The target is an esterase from Alphaproteobacteria, possibly just one domain of it: MLDLIGSILPRRQSSDWASAVEAIRAGAAFLAQGASYSYLRARSLMAGPRLFQDEGFGFALKICKWEGFAVAAQDLILMIEAEVRPHLPADPKARAAGLAELYRTVLAAEELPEHRKERGWDDVIEEFDRRLEVYMDKPPLKPDAISIATALRLLDHAPIDSAVREADKMMVVNNVAFRFIDYQSTLRKRIDLVAFARQLSDRMVAVS

The starting binder is a nanobody of 112 residues: EVQLVESGGGLVQAGGSLRLSCVASGITDLTGFIAWYRQPPGNERDWVATIYKEYSYYADSVKGRFTVSRDNAKNTLYLQMNSLEPEDTATYYCWDIFRDIWGQGTLVTVSS

This is the structural model for those sequences.
């Protein structure tokens, strides 16, 4: 007889902390790389494949992808929190502290890229602390509002003229929002969000 | 309409210095992506340096000897080349990667 409880729970879905951290890291990398490539390809049709192989362009693209990754990780964490907030402590300071710890854990799962070797991620960590202070004291945002931060980071670092980037702003914001919304179903398949929310809640309570 | 013009090349003794300029016209923002490449006689173009926003990145062969910088008021990118070696002999180009626009090049000859 097939196990009906097993068939209700996705077979590859993970509830352990390390697997959830890895899913967030991988998702942030996937979203940042996909959005970066999509935008730059749209602006460089003929030079797309050859341009992406060039060492000089490769340097700039790596910076754009890594800066996008750092903020995409923030936005994924906020997207998870928004979905599971009913399972988390009511105290916004406890939630902020726990999400800040989760973010640092996700960043630590990657070796620092070359352009960050001396500075690390301290500035981006401090930016997230400020976002958490504001965001945790307000109703949850939807993915399209959350993902604006990733879009703006990618635009700020895209290796194209600033006037072109400004003209493209809405297109990039909308494309990134679509990618985050589309990824939400993948994230739910990879992470048992309710089980993860309980682990996250336990950590938030332990530090208070 | 967008144009890049390199200058500052010439003959220099080994151990000497040169500063190359790349003047951009039609570009409203040089904080984008601009690179220096060089083509040694009879060889392919090699990457030298890239400036992107406030970041500078260098090929291993020139690291510590060359410095790229930008003067936005003059729409000009510079390549300061110190401790020149005969192997640095090449035509030097600047490249606006997004627009796929190259300058005409400026010849640097380093004599031993």
């Amino acid at each position: 007889m097939l196990d009906l409880i097993g068939s209700i729970l996705p077979r590859r879905q993970s509830s352990d902390w390390a697997s959830a951290v890895e899913a967030i890291r991988a998702g942030a990398a996937f979203l940042a790389q996909g959005a970066s490539y999509s935008y730059l390809r749209a602006r460089s049709l003929m030079a797309g494949p050859r341009l992406f192989q060039d060492e000089g362009f490769g340097f700039a693209l790596k910076i754009c992808k890594w800066e996008g990754f750092a903020v995409a990780a923030q936005d994924l964490i906020l997207m998870i929190e928004a979905e599971v907030r009913p399972h988390l402590p009511a105290d916004p300071k406890a939630r902020a502290a726990g999400l800040a710890e989760l973010y640092r854990t996700v960043l630590a799962a990657e070796e620092l890229p070359e352009h960050r070797k001396e500075r690390g991620w301290d500035d981006v960590i401090e930016e997230f602390d400020r976002r958490l202070e504001v965001y945790m004291d307000k109703p949850p945002l939807k993915p399209d509002a959350i993902s604006i931060a990733t879009a703006l980071r990618l635009l700020d670092h895209a290796p194209i003229d600033s006037a072109v980037r400004e003209a493209d702003k809405m297109m990039v914001v909308n494309n990134v929002a679509f990618r985050f919304i589309d990824y939400q179903s993948t994230l739910r398949k990879r992470i048992d969000l309710v089980a993860f929310a309980r682990q996250l809640s336990d950590r938030m309570v332990a530090v208070s | 309409e967008v144009q890049l013009v390199e200058s500052g090349g010439g003959l220099v003794q080994a151990g000497g210095s040169l500063r190359l300029s790349c003047v951009a016209s039609g570009i409203t923002d040089l904080t984008g992506f601009i690179a220096w490449y060089r083509q040694p006689p009879g060889n392919e173009r090699d990457w030298v340096a890239t400036i992107y926003k406030e970041y500078s990145y260098y090929a291993d062969s020139v690291k510590g000897r060359f410095t790229v910088s930008r003067d936005n008021a003059k729409n000009t990118l510079y390549l300061q080349m110190n401790s020149l070696e005969p192997e640095d002999t090449a035509t030097y180009y600047c490249w606006d990667i997004f627009r796929d626009i190259w300058g005409q090049g400026t010849l640097v000859t380093v004599s031993s």

The site of interest on the target combines helical residues, among them F59, A60, I63, E114, H115, R119, D156 and H157, with loop residues at D54 and from A158 to D161. It offers both hydrophobic surface and charged groups. Numbering runs sequentially along each chain, without an antibody numbering scheme, and every substitution is in the binder.

All structures and outcomes here come from a model that predicts the complex and rates its interface, so none is measured. Each step is compared with the working design, the best one so far. At first this is the starting nanobody, which the model cannot place on the target with confidence.

Q: What does Y52I/Y55D do? It replaces two CDR2 tyrosines, neither with known contacts, by a branched aliphatic residue and an acid.

A: The variant ranks lower and is set aside. Its placement is also uncertain, so contacts cannot explain the result, and the two substitutions cannot be judged separately.

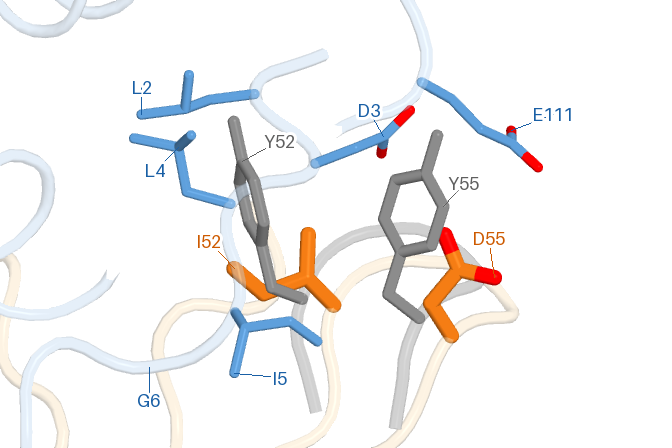
Y52I/Y55D near target L2, D3, L4 and E111, with the old binder laid onto the new pose; in the close-ups, old side chains are gray, new ones orange and target residues blue. In every panel, a dashed line is a polar contact in that particular model; a bond that most other predictions lack is treated as absent in the text.

Q: How does F33N/K53N/F98P fare? It changes one residue in each CDR, none with a dependable target partner, removing two aromatic rings and a positive charge.

A: The modelled interface deteriorates, and the working design stays. No reliable pose emerges. Proline restricts the backbone and lacks an amide hydrogen, but any of the three substitutions could be responsible.

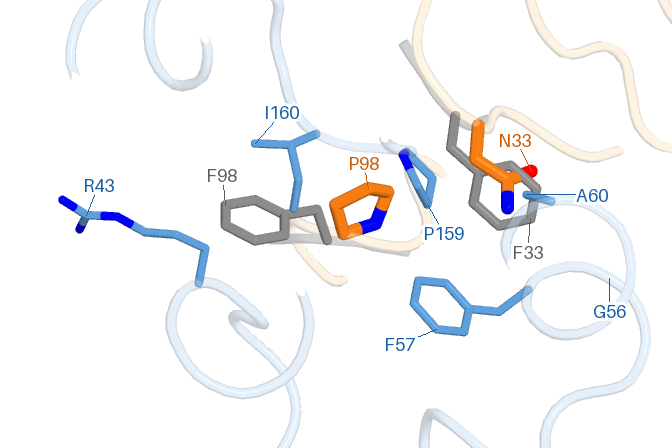
F98P and F33N, with target R43, F57, A60, P159 and I160.

Q: What happens with K53L, which swaps a CDR2 lysine of unknown contacts for an uncharged, hydrophobic side chain?

A: By the model, this variant is less likely to bind, and it is dropped. The position may prefer a charged or polar residue, though there is no trustworthy pose to confirm that.

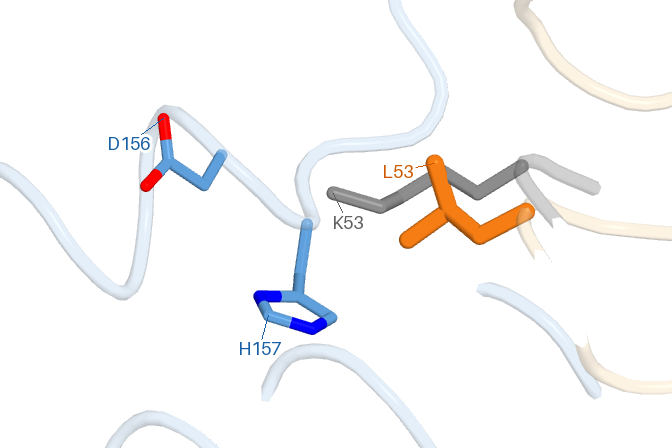
K53L, with target D156 and H157.

Q: What about I97N in CDR3? The isoleucine has no established contacts, and asparagine is similar in size but polar.

A: It scores below the working design and is not kept. Lost hydrophobic surface is a possible cause, but the binder's position remains unresolved.

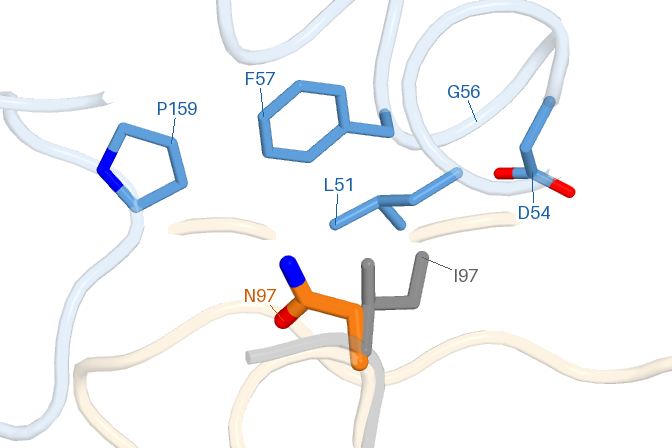
I97N, with target L51, D54, G56, F57 and P159.

Q: How does the model treat T50L, which replaces a small CDR2 threonine, its partners undetermined, with a bulkier leucine?

A: The substitution is expected to reduce affinity, so T50 stays. Crowding or the loss of the hydroxyl could matter, and without a settled pose neither can be checked.

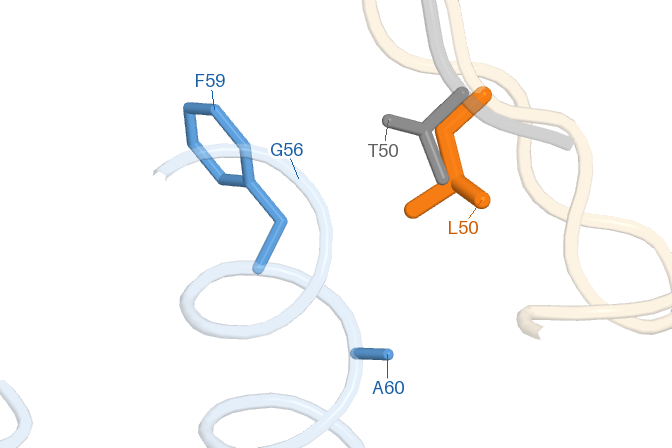
T50L, with target G56, F59 and A60.

Q: What does F33Y/I97V do? It adds a hydroxyl to a CDR1 ring and trims one carbon from a CDR3 side chain, neither of which has defined contacts.

A: The variant ranks about level with the working design, which is retained. The pose is still uncertain. Both substitutions could be neutral, or their effects could cancel.

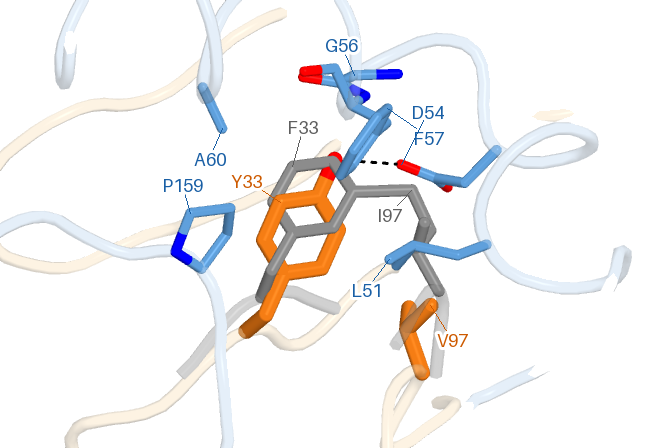
F33Y/I97V, with target L51, G56, F57, A60 and P159.

Q: What follows from Y55R, which turns a CDR2 tyrosine with no assigned partners into a long, positively charged residue?

A: The modelled interface deteriorates, and tyrosine stays. There is no dependable pose to interpret. Both charged replacements tried here belong to lower-ranking variants, which hints at a preference for the neutral ring, although Y55D is not tested alone.

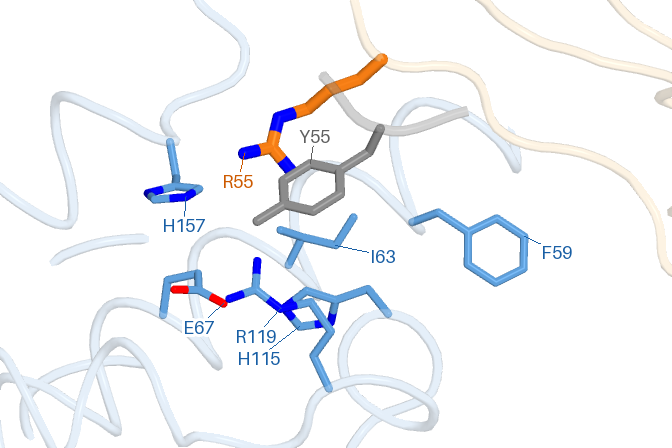
Y55R, with target I63, E67, H115, R119 and H157.

Q: How does I97V fare by itself, shortening the CDR3 isoleucine whose contacts are still unknown?

A: It ranks lower and is discarded, again without a reliable pose. Since both valine and asparagine fall short, the full hydrophobic bulk of isoleucine may matter. The result also suggests that F33Y offsets the cost of I97V when the two are paired.

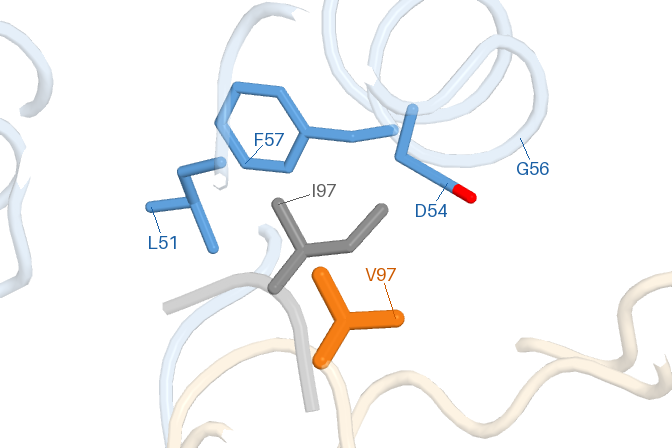
I97V, with target L51, D54, G56 and F57.

Q: What does Y52K do, putting a flexible, positive side chain in place of a CDR2 tyrosine with no firm contacts?

A: The model finds the variant less likely to bind, so Y52 remains. The ring or its hydroxyl may be useful, but the placement is too doubtful to say how.

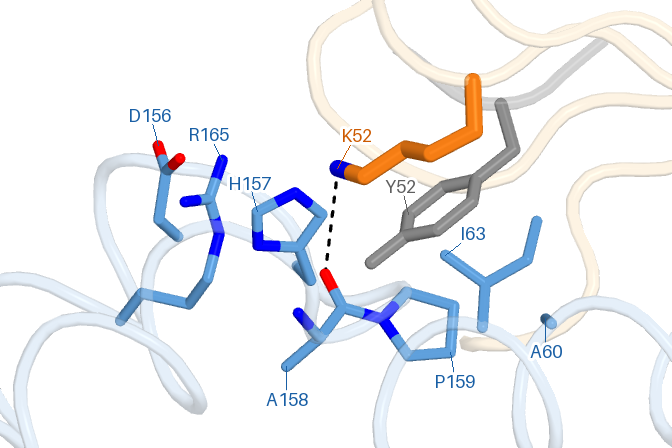
Y52K, with target I63, D156, H157, P159 and R165.

Q: What happens with F98S, which exchanges a large CDR3 ring of unknown contacts for a small polar side chain?

A: The modelled interface improves, and this becomes the working design. The model now places the nanobody with confidence, with S98 resting against target P159 and I160. A small residue probably lets CDR3 approach this target loop more closely than phenylalanine allows.

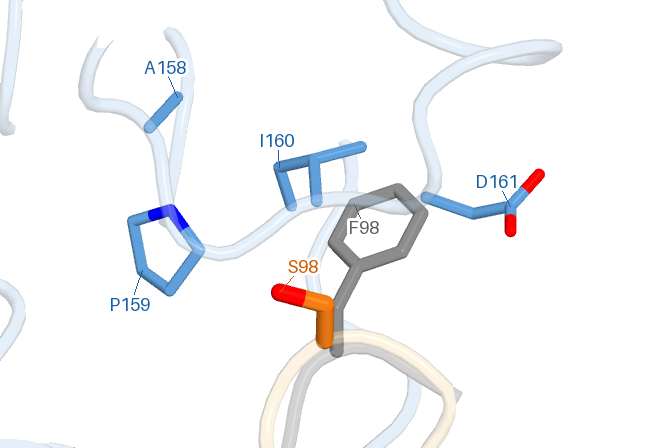
F98S, with target A158, P159, I160 and D161, and the old binder laid onto the new pose.

Q: How does Y57K fare? This CDR2 tyrosine lies against target F59 and E114.

A: The substitution is expected to enhance affinity and is carried forward. Lysine keeps both contacts and adds a salt bridge to target E114. It also comes close to the like charge of target K62, but the attraction apparently outweighs that repulsion.

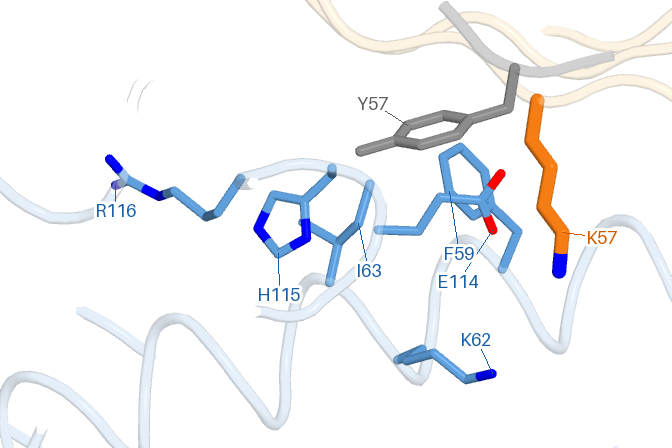
Y57K, with target F59, K62, E114 and H115.

Q: What about K57I? The lysine touches target F59 and E114, pairs with the charge of E114 and sits near target K62.

A: This variant scores below the working design, so lysine stays. Isoleucine touches the same two residues and avoids the repulsion, but forms no salt bridge. Elsewhere, binder W95 gains contact with target D54, while binder I97 loses target G56. The missing charge pair is a likely cause, since packing alone does not seem to replace it here.

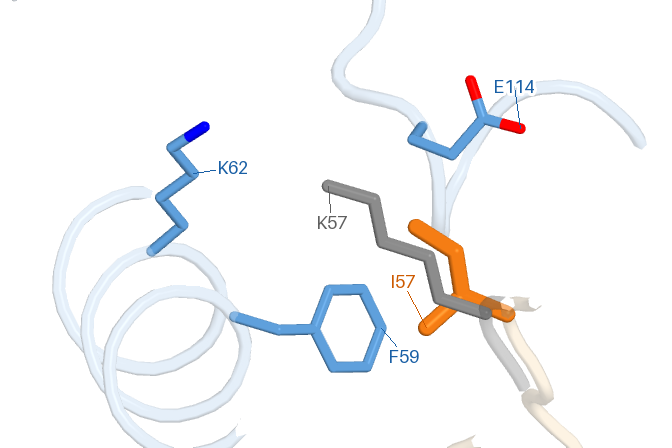
K57I, with target F59, K62 and E114.

Q: What does K53R/S56I do in CDR2? K53 forms a salt bridge with target D156, and S56 only grazes target F59.

A: The variant ranks higher, and both substitutions enter the working design. R53 keeps the salt bridge, while I56 has no consistent target contact. Arginine's broad guanidinium group may suit the aspartate better, and a useful charge pair would fit the earlier result with K53L. Still, the contacts show no clear gain, and neither substitution can take the credit alone.

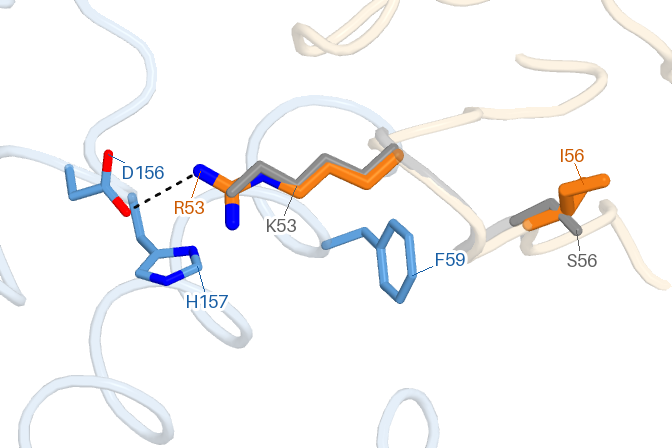
K53R/S56I, with target F59, D156 and H157.

Q: How does F33Y fare by itself? The CDR1 phenylalanine now sits against target A60, I63 and P159.

A: By the model, the variant is more likely to bind, and it is adopted. Tyrosine preserves all three contacts, reaches target H157 and forms a hydrogen bond to that residue's backbone. Binder Y55 also gains contact with target I63. The likely advantage is that the ring still covers the hydrophobic patch while the new hydroxyl finds a polar partner at its edge.

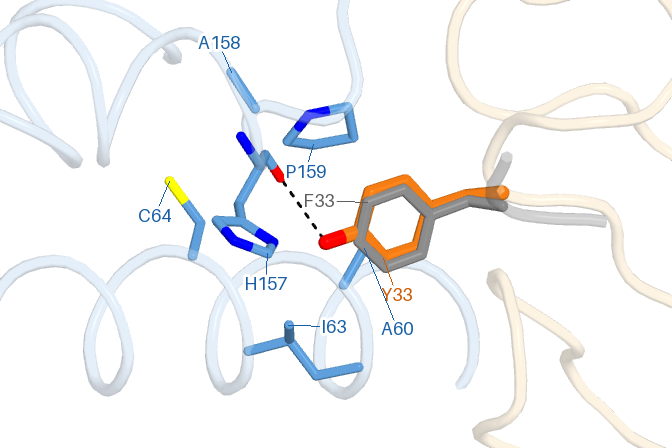
F33Y, with target A60, I63, H157 and P159.

Q: What follows from Y52L/S98Y/D100A? In CDR2, Y52 touches target I63 and H157, with hydrogen bonds to H157 and the D156 backbone. In CDR3, S98 lies against target P159 and I160 and makes a backbone-to-backbone hydrogen bond with D161, while D100 just brushes target L45 and M46.

A: The modelled interface deteriorates sharply, and the variant is rejected. The pose shifts. L52 touches target A60 and I63 but makes neither hydrogen bond. Y98 meets target R43, I160 and V164, giving up P159 and the backbone bond, and A100 skims target M46 and A47.

Binder Y33 loses target I63 and H157, hydrogen bond included. Binder D29 and T31 gain hydrogen bonds to target S162 and R165 respectively, but D29 also approaches the like charge of target D161. Restoring a large ring at 98 while removing the hydroxyl at 52 plausibly displaces the binder, although the blame cannot be divided among the three substitutions.

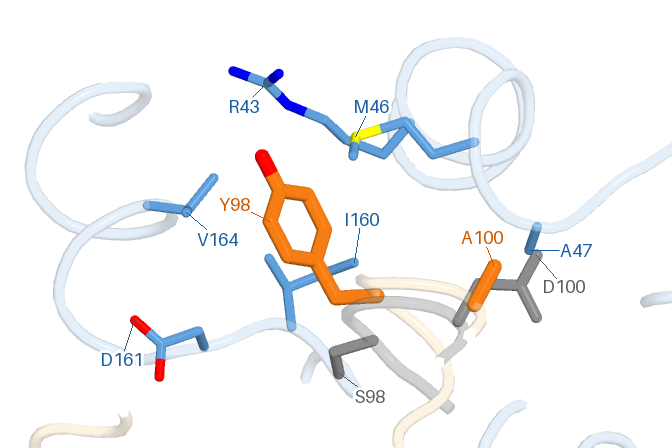
S98Y and D100A, with target R43, M46, I160, D161 and V164, and the old binder laid onto the new pose.

Q: What does I56V do? This CDR2 isoleucine has at most a glancing contact with target F59.

A: The modelled interface is essentially unchanged, and the working design keeps isoleucine. Valine makes the same marginal contact, so one carbon probably matters little this far out on the rim.

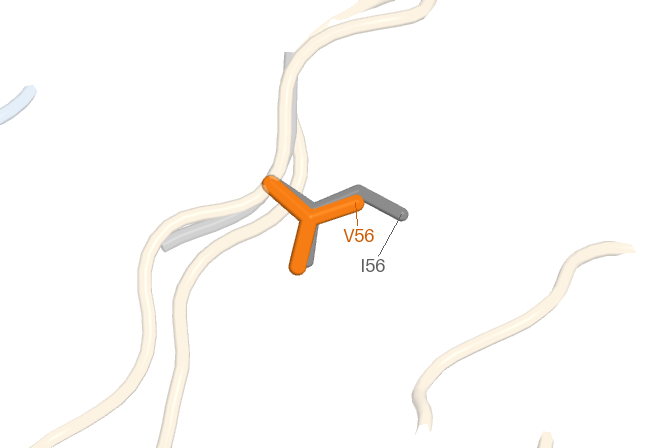
I56V, with no target residue close enough to be drawn.

Q: How does T31S/K57G/D100N fare? T31 in CDR1 has no persistent target contact, and D100 in CDR3 only brushes target L45 and M46. K57 in CDR2 touches target F59, forms a salt bridge with E114 and lies near K62.

A: The variant scores above the working design and replaces it. Neither S31 nor N100 holds a target contact. G57 only grazes target F59, so both the salt bridge and the repulsion disappear. Framework residue W47 of the binder gains contact with target F59, while binder Y52 loses target I63.

Glycine may leave room for the binder to settle around F59, which the bulkier tyrosine and isoleucine would not. That is an inference, and the gain belongs to the three substitutions together. The E114 salt bridge, though apparently useful earlier, is dispensable in this combination.

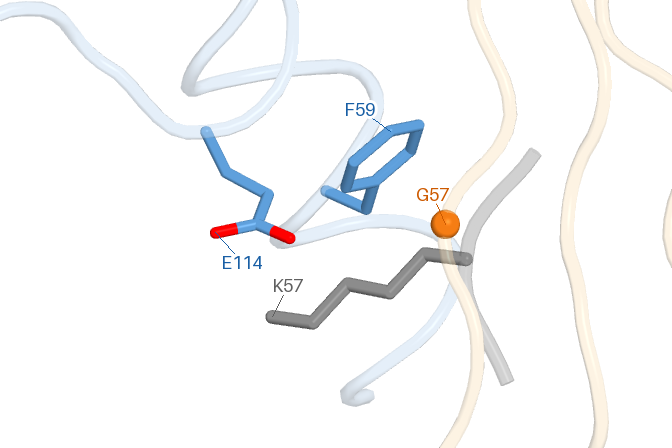
K57G, with target F59 and E114.

The best design overall carries T31S/F33Y/K53R/S56I/Y57G/F98S/D100N relative to the start. It ranks far higher than the starting nanobody, and its interface is predicted with confidence.

Its sequence is: EVQLVESGGGLVQAGGSLRLSCVASGITDLSGYIAWYRQPPGNERDWVATIYREYIGYADSVKGRFTVSRDNAKNTLYLQMNSLEPEDTATYYCWDISRNIWGQGTLVTVSS

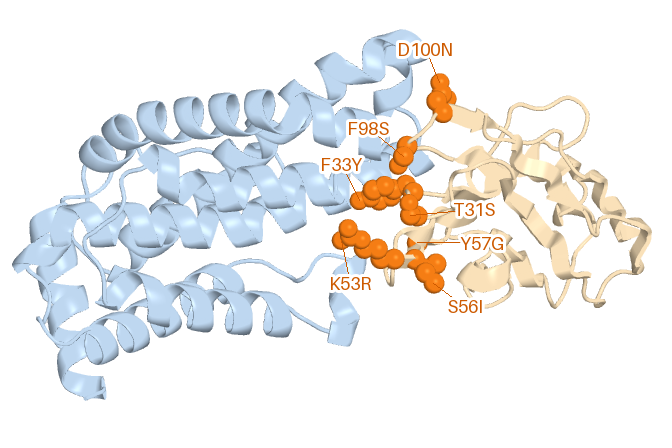
The whole final complex, with the target pale blue, the binder pale orange and side chains that differ from the start as orange spheres.

For this target, the predictions favor tyrosines that combine packing with hydrogen bonding. Binder Y33 covers target A60, I63, H157 and P159 and bonds to the H157 backbone. Binder Y52 rests on target H157 and bonds to the D156 backbone, while binder Y55 lies against target I63 and H115. They also favor a small residue at binder position 98, where serine fits against target P159 and I160 and pairs its backbone with that of D161.

Complementary charges surround these contacts in the model: binder R53 pairs with target D156, binder E54 with target R119, and binder R99 with target D161. The framework contributes too. Binder Y37 forms hydrogen bonds to target D54 and the G56 backbone, and binder W47 covers target E55, G56 and F59, with binder T50 also touching F59. Of these residues, Y37, W47, E54 and R99 are never substituted, so their roles rest on the predicted structure alone.

The predictions argue against a large ring at binder position 98, replacing the tyrosines at 52 or 55, leucine at 50 or 53, and a smaller or more polar residue at 97, although much of that evidence comes from uncertain poses. At 57 they favor lysine or, alongside T31S/D100N, glycine over a bulky uncharged side chain. Position 56 appears to accept isoleucine and valine about equally.